Mutating a nanobody against an Arthrobacter BON domain-containing protein

The target is a BON domain-containing protein from Arthrobacter, and the sequence shown may be a single domain of it. The binder is a nanobody (VHH). All structures and binding effects here are predicted by computation, and none comes from a laboratory measurement.

Target sequence: MTMSVDDHSAGAEGGRTAADPDSLEDLLRHAVRRAADCARLDLTVSEGVVVLSGVALRPEDKSRAGFACWCDPGVRAVYNNLTISPGPS

Starting nanobody: QVQLQESGGGLVQAGGSLRLSCAASGSTSSIRAMGWYRQAPGKEREFVAAISSGGNTNYADSVKGRFTISRDNAKNTVYLQMNSLKPEDTAVYYCAVGLGGRPITIYWGQGTQVTVSS

The two are predicted to dock like this:
Amino acid sequence: MTMSVDDHSAGAEGGRTAADPDSLEDLLRHAVRRAADCARLDLTVSEGVVVLSGVALRPEDKSRAGFACWCDPGVRAVYNNLTISPGPS
Amino acid sequence: QVQLQESGGGLVQAGGSLRLSCAASGSTSSIRAMGWYRQAPGKEREFVAAISSGGNTNYADSVKGRFTISRDNAKNTVYLQMNSLKPEDTAVYYCAVGLGGRPITIYWGQGTQVTVSS
Repeated sequence: MTMSVDDHSAGAEGGRTAADPDSLEDLLRHAVRRAADCARLDLTVSEGVVVLSGVALRPEDKSRAGFACWCDPGVRAVYNNLTISPGPS
Repeated sequence: QVQLQESGGGLVQAGGSLRLSCAASGSTSSIRAMGWYRQAPGKEREFVAAISSGGNTNYADSVKGRFTISRDNAKNTVYLQMNSLKPEDTAVYYCAVGLGGRPITIYWGQGTQVTVSS
């Protein structure tokens, strides 16, 4: 069992404190995963600017992922860099 | 739950204008964002514009300066004013509405066809 805990390191600073215990990044990641199917999802937030990268399974998953972020009042812009998984192999 | 009713699509000549509407009904008090996406045949659905409950707007680069998103909170309706239309704007336009909460819930419209003839 490999114990790499560096998955959370070097992340964005600031803007992660919410009234609830979850950070804005965690809230947005949860919202995106409910709204869209992604094989891989990388999400960062800095000063209300959200950057999405990774792989959406279908074109509509990319659209849903981006729009889920707009629903949070702390979001000022969304850069949706998700690629779309190749069709059925 | 929220129901979406899109209207305003149609056929227009290049250089013309259309105004799309999307009215939300049902449990609308928690709506946080409204927006528009479009999908042309053979292409992926792409972002067009969004407006948050705080009034923040954003537009795809391809439509900046030509399209304007607005919302009427009394009617729970989002509008897309499309001016200086080009043939490449031809697509099915989809309304999107997002409700706040944990988790956030997104509703999508059925789409309305916009066709811009040269």

Residues are numbered sequentially along each chain, not by an antibody scheme. The starting design sits against a target helix that presents Phe67, Trp70 and Cys71. The binder's CDR1 touches it through Arg32 and Ala33, while Ala50 and Asn58 of CDR2 meet Trp70. In CDR3, Ala96 and Ile106 rest on Phe67, Ile104 reaches Cys71, and Arg102 forms a salt bridge with target Asp22. The framework contributes too, with Tyr37 hydrogen-bonding to the helix backbone and Trp108 lying against target Arg64. This design is the current lead as the rounds begin.

Round 1. The pair p.Ala96Val/p.Gly98Trp is disfavored by the calculation. In the lead's CDR3, Ala96 rests on target Phe67, and Gly98 grazes Phe67 and Cys71. With both enlarged, the model finds no reliable binding arrangement. Crowding against the helix is a plausible cause, though either mutation could be responsible. The starting design remains the current lead.

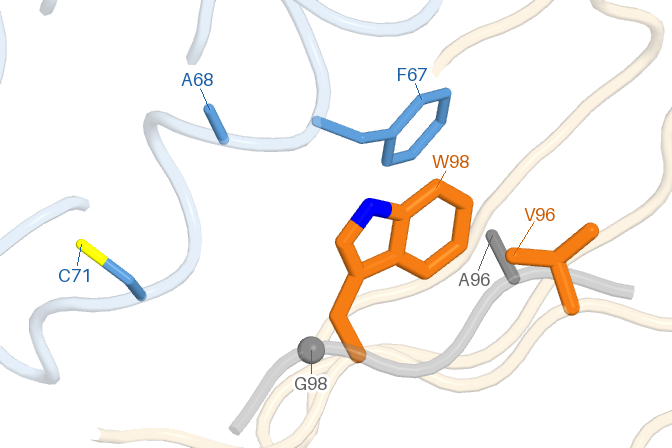
The p.Ala96Val/p.Gly98Trp sites near target Phe67, Ala68 and Cys71, with old side chains in gray, new ones in orange and target residues in blue. Each close-up shows one of several predicted models, with close polar atoms joined by dashes; the description keeps to bonds found in a majority of the models.

Round 2. The combination p.Asn58Arg/p.Pro103Gly is predicted to be beneficial. Binder Asn58 simply lies against target Trp70, whereas Arg58 keeps that contact and hydrogen-bonds to the backbone of Trp70, Asp72, Pro73 and Val75. Arginine's long reach and hydrogen-bond donors suit the exposed carbonyls where a helix ends. In CDR3, Gly103 gives up most of the proline's contact with target Arg34. Elsewhere, binder Phe47 gains Trp70, while Ala33 loses Phe67 and Trp70. The arginine is a tempting explanation, but the two effects cannot be separated. Both mutations enter the current lead.

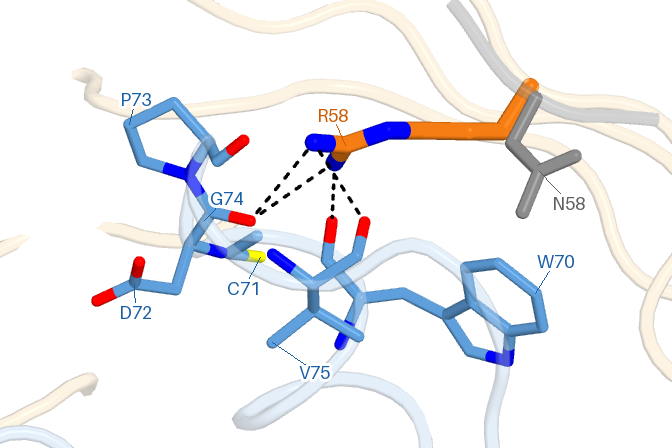
The p.Asn58Arg site beside target Trp70 through Val75, with the old binder laid onto the new pose.

Round 3. With p.Gly54Leu, the nanobody is predicted to bind more weakly. Neither residue at this CDR2 position makes a lasting contact with the target, so the interface offers no explanation. Glycine may suit the loop's backbone shape, but that is conjecture. The lead keeps Gly54.

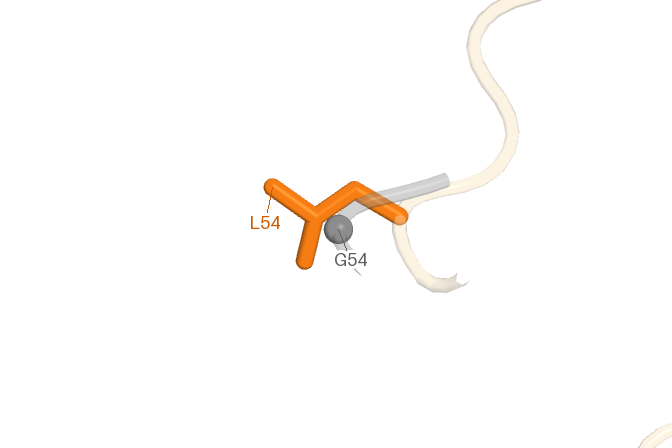
The p.Gly54Leu site, with no target residue close enough to be drawn.

Round 4. The mutation p.Arg102Ser is predicted to be neutral. In the current lead, this CDR3 arginine no longer has its starting salt bridge and only brushes target His30. Serine makes similarly faint contact with target Arg34. There seems to be little to lose or gain here, and Arg102 stays.

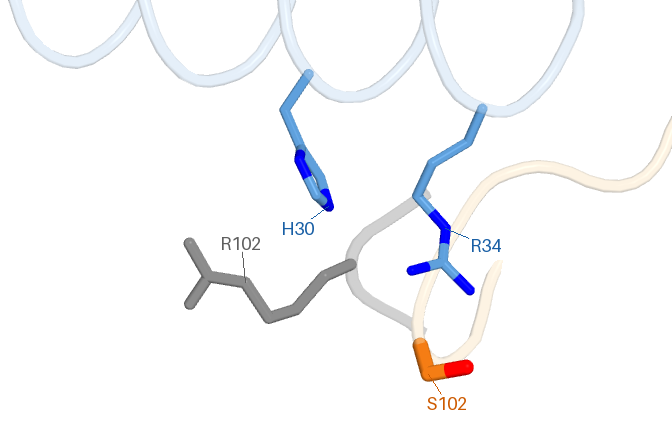
The p.Arg102Ser site near target His30 and Arg34.

Round 5. By the model, p.Ser30Gly leaves the nanobody about as likely to bind as the lead. This CDR1 position has no consistent target partner before or after, so removing its small side chain apparently costs nothing. The mutation is not carried forward.

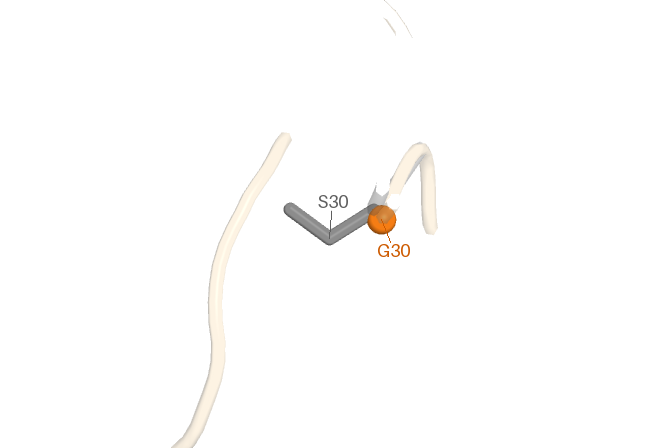
The p.Ser30Gly site, with the old binder laid onto the new pose and no target residue near enough to show.

Round 6. The calculation finds p.Ser53Arg harmless, though no improvement. Even arginine's length does not give this CDR2 position a stable contact with the target. A charge without a partner probably adds little, and the lead retains Ser53.

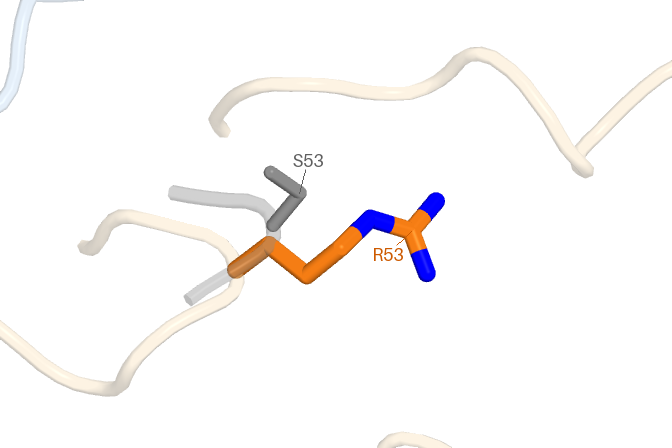
The p.Ser53Arg site, with no target residue within drawing distance.

Round 7. The mutation p.Gly35Arg is predicted to be strongly deleterious. Binder Gly35, at the end of CDR1, only just reaches target Phe67, and with arginine there the model cannot place the nanobody with confidence. A long, charged side chain probably fits poorly in a confined space facing an aromatic ring. The lead is unchanged.

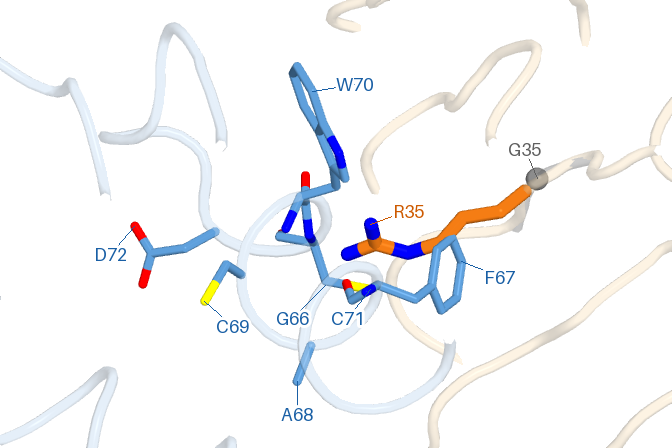
The p.Gly35Arg variant laid onto the earlier design's pose, beside target Gly66 through Asp72, including Phe67 and Trp70.

Round 8. Carrying p.Gly35Glu, the design is less likely to bind, by the model. Glutamate does make fuller contact with target Phe67 than glycine, and the nanobody shifts. Binder Ala33 and Ser52 gain Trp70, and Asn56 hydrogen-bonds to the backbone of target Arg76. Meanwhile Ala33 loses Cys71, Phe47 loses Trp70, and a salt bridge from binder Glu44 to target Lys62 breaks. Stripping water from a carboxylate beside a nonpolar ring may cost more than the packing returns. Gly35 stays.

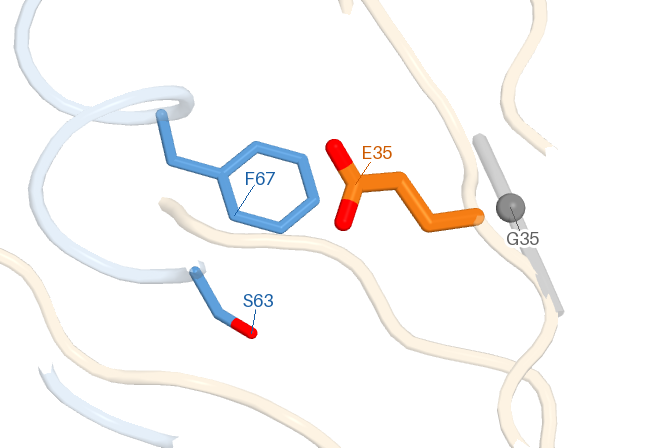
The p.Gly35Glu site near target Ser63 and Phe67, with the old binder laid onto the new pose.

Round 9. The mutation p.Gly35Ile is strongly favored by the calculation. Where glycine scarcely meets target Phe67, isoleucine presses against both Phe67 and Trp70. The nanobody shifts again, bringing its Ala33 onto both rings and Ser52 onto Trp70. The contacts lost are the same as with glutamate, including the salt bridge, so those losses are unlikely to explain the previous outcome. The likely difference is that isoleucine fills the space with a compact, nonpolar side chain. Ile35 joins the current lead.

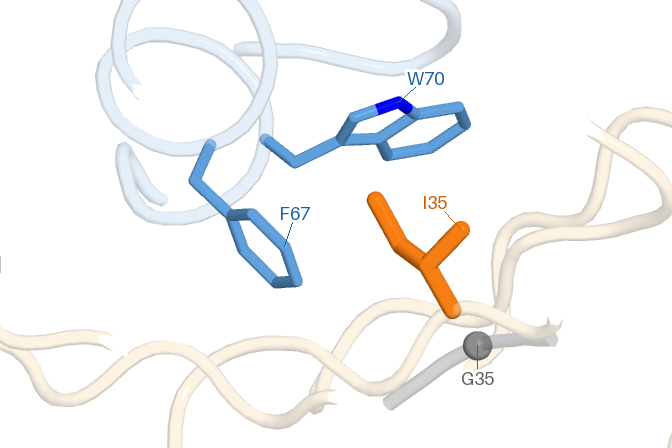
The p.Gly35Ile site against target Phe67 and Trp70, with the old binder laid onto the new pose.

Round 10. Together, p.Ala96Leu/p.Ile104Val are predicted to be very harmful. In the lead's CDR3, Ala96 touches target Phe67, and Ile104 nestles among target Ala35, Phe67, Ala68 and Cys71. The variant has no dependable pose. Leucine may crowd Phe67, echoing round 1, or valine may underfill the nonpolar patch. Neither mutation is tested alone, and neither is kept.

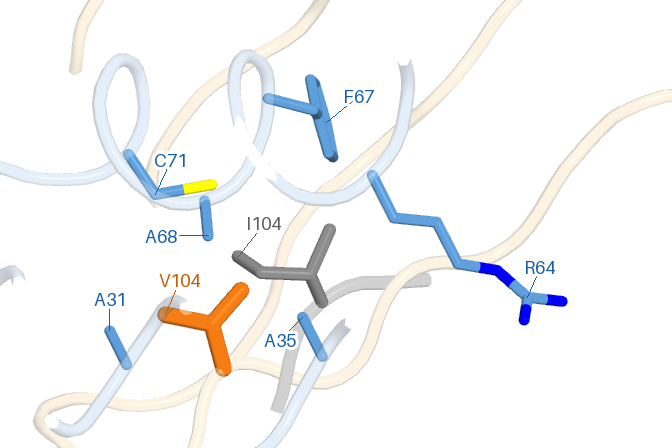
The p.Ile104Val site among target Ala31, Ala35, Arg64, Phe67, Ala68 and Cys71.

Round 11. The pair p.Gly54Leu/p.Arg102Ser is predicted to be neutral. Binder Leu54 now reaches target Pro73, and Ser102 removes a positive charge that sits close to target Arg34. Binder Asn56 gains a hydrogen bond to the backbone of Val75, but Ile35 loses Trp70. These changes may offset one another. Leu54 is disfavored in round 3 yet tolerated in this pair, which suggests that its effect depends on the rest of the design. The lead stays as it is.

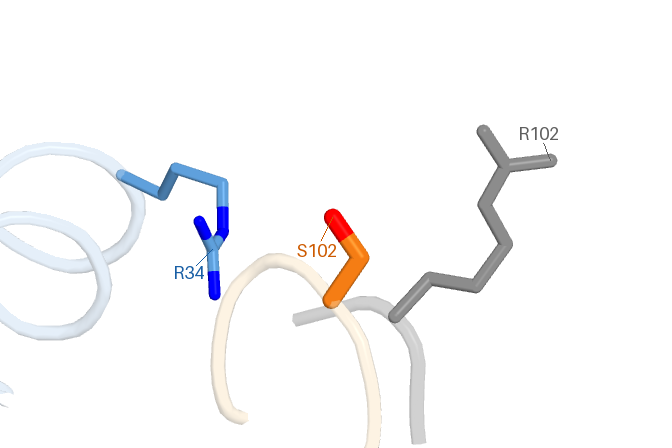
The p.Arg102Ser site near target Arg34, with the old binder laid onto the new pose.

Round 12. With p.Ile35Phe, the design is far less likely to bind, by the model. The isoleucine's fit against target Phe67 and Trp70 gives way to a complex that cannot be modelled confidently. Being nonpolar is apparently not enough, since a rigid ring is probably too large for this space. Ile35 is retained.

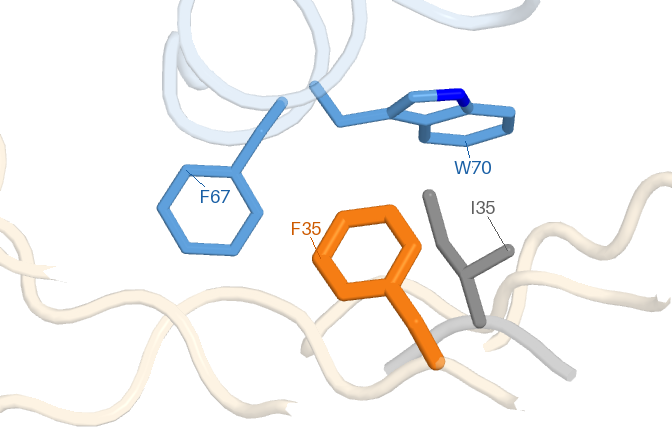
The p.Ile35Phe site beside target Phe67 and Trp70.

Round 13. The calculation strongly disfavors p.Arg58Ser. In the current lead, binder Arg58 lies against both Trp70 and Tyr79, the latter on a target strand. Serine keeps only Trp70, and framework Trp108 also loses target Ser63. Arginine's length and flat, charged tip suit aromatic rings, which may be why a short residue cannot replace it. This single mutation supports keeping Arg58, although it does not settle what Gly103 contributes.

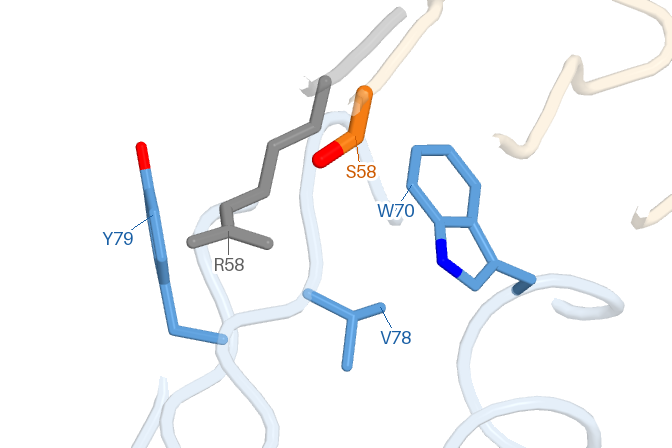
The p.Arg58Ser site near target Trp70, Val78 and Tyr79.

Round 14. The p.Ile35Leu/p.Ala50Gly variant is predicted to bind much more weakly. Binder Leu35 still touches target Phe67 and Trp70, but Gly50 loses most of the alanine's contact with Trp70, and a new contact from Phe47 to that ring does not make up the difference. The missing methyl group, leucine's different branching, or both may loosen the fit. Neither mutation is adopted.

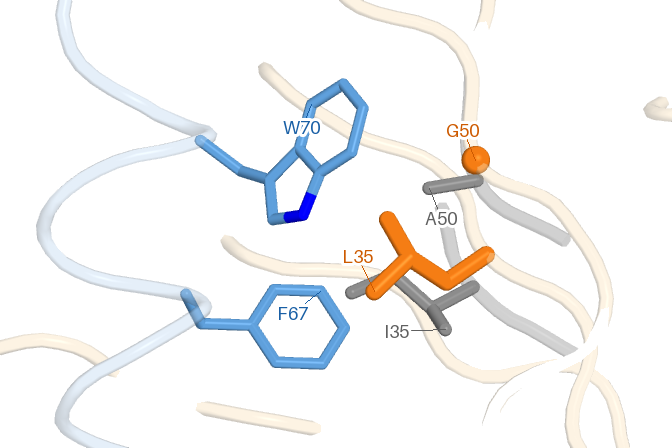
The p.Ile35Leu/p.Ala50Gly sites beside target Phe67 and Trp70.

Round 15. The mutation p.Arg32Phe is predicted to be highly deleterious. In CDR1, Arg32 rests on target Cys71, and phenylalanine leaves the model without a trustworthy pose. This modest contact does not explain so large an effect, though a flexible, polar side chain may suit the edge of the interface. Arg32 remains.

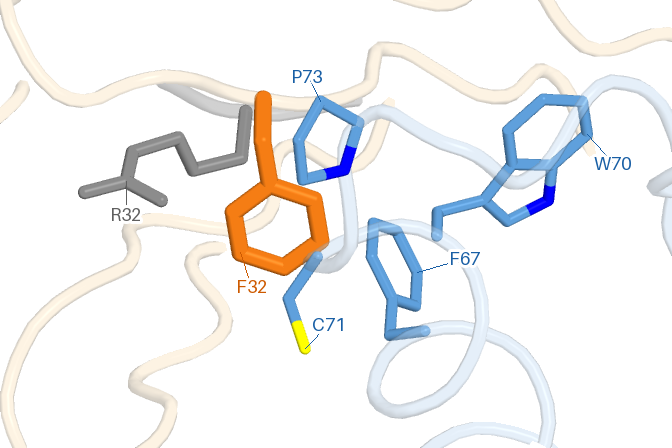
The p.Arg32Phe site near target Phe67, Trp70, Cys71 and Pro73.

Round 16. The combination p.Arg32Val/p.Arg102Glu is heavily disfavored by the calculation. Binder Glu102 could in principle turn repulsion from target Arg34 into attraction, but no convincing complex emerges. Given round 15 and the tolerance for serine at 102, losing Arg32 and its contact with target Cys71 is the likelier cause, although glutamate is not tested alone. The lead keeps both arginines.

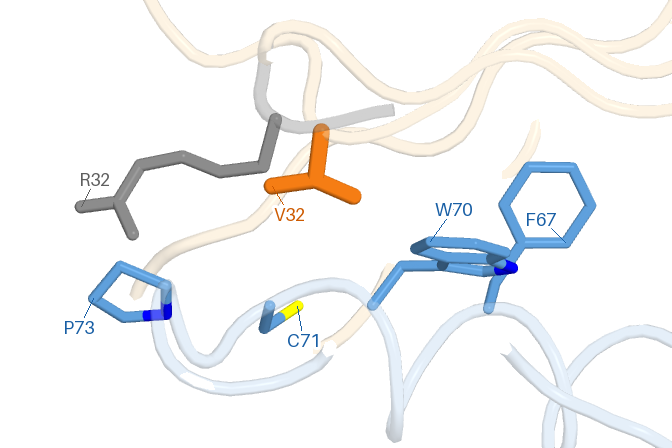
The p.Arg32Val site near target Phe67, Trp70, Cys71 and Pro73.

Round 17. With p.Arg58Gly/p.Ile106Arg, the nanobody is predicted to be far less likely to bind, and its placement becomes uncertain. Glycine removes the side chain that spans target Trp70 and Tyr79. In CDR3, arginine replaces an isoleucine lying against target Arg64 and Phe67, potentially bringing like charges together. Round 13 suggests that losing Arg58 could suffice, so the share due to Arg106 is unknown. Both mutations are set aside.

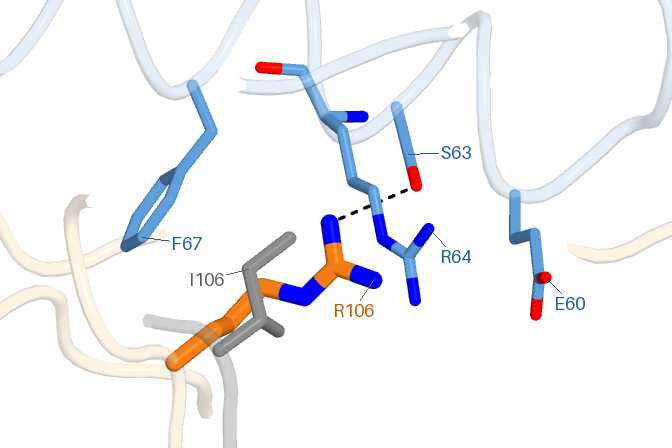
The p.Ile106Arg site near target Glu60, Ser63, Arg64 and Phe67.

The best design overall is the lead from round 9, carrying p.Gly35Ile/p.Asn58Arg/p.Pro103Gly. It is strongly favored over the start by the calculation, and its interface is predicted with confidence.

Final nanobody: QVQLQESGGGLVQAGGSLRLSCAASGSTSSIRAMIWYRQAPGKEREFVAAISSGGNTRYADSVKGRFTISRDNAKNTVYLQMNSLKPEDTAVYYCAVGLGGRGITIYWGQGTQVTVSS

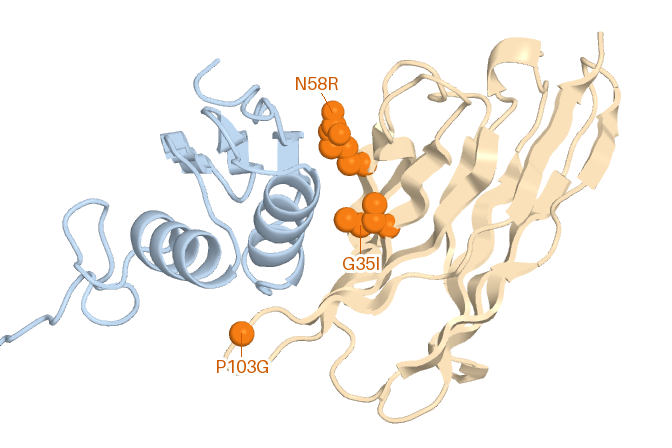
The whole final complex, with the target in pale blue, the binder in pale orange and the side chains that differ from the start as orange spheres.

The predictions favor a binder that fits closely around target Phe67, Trp70 and Cys71. The clearest preference is for a compact, nonpolar isoleucine at binder position 35, touching both rings. A long arginine is favored at 58, where it reaches Trp70 and Tyr79, and Arg32 is best kept beside Cys71. Small alanines at binder positions 33, 50 and 96, together with Tyr37, Ile104 and Ile106, complete the packing, although none of these is tested alone.

The calculations argue against charge or an aromatic ring at binder position 35, a short residue at 58, and a nonpolar replacement at 32. With less certainty, because the mutations come in pairs, they discourage added bulk at 96 and 98, trimming 50 or 104, and a positive charge at 106. The peripheral substitutions tried at 30, 53, 54 and 102 bring no predicted gain.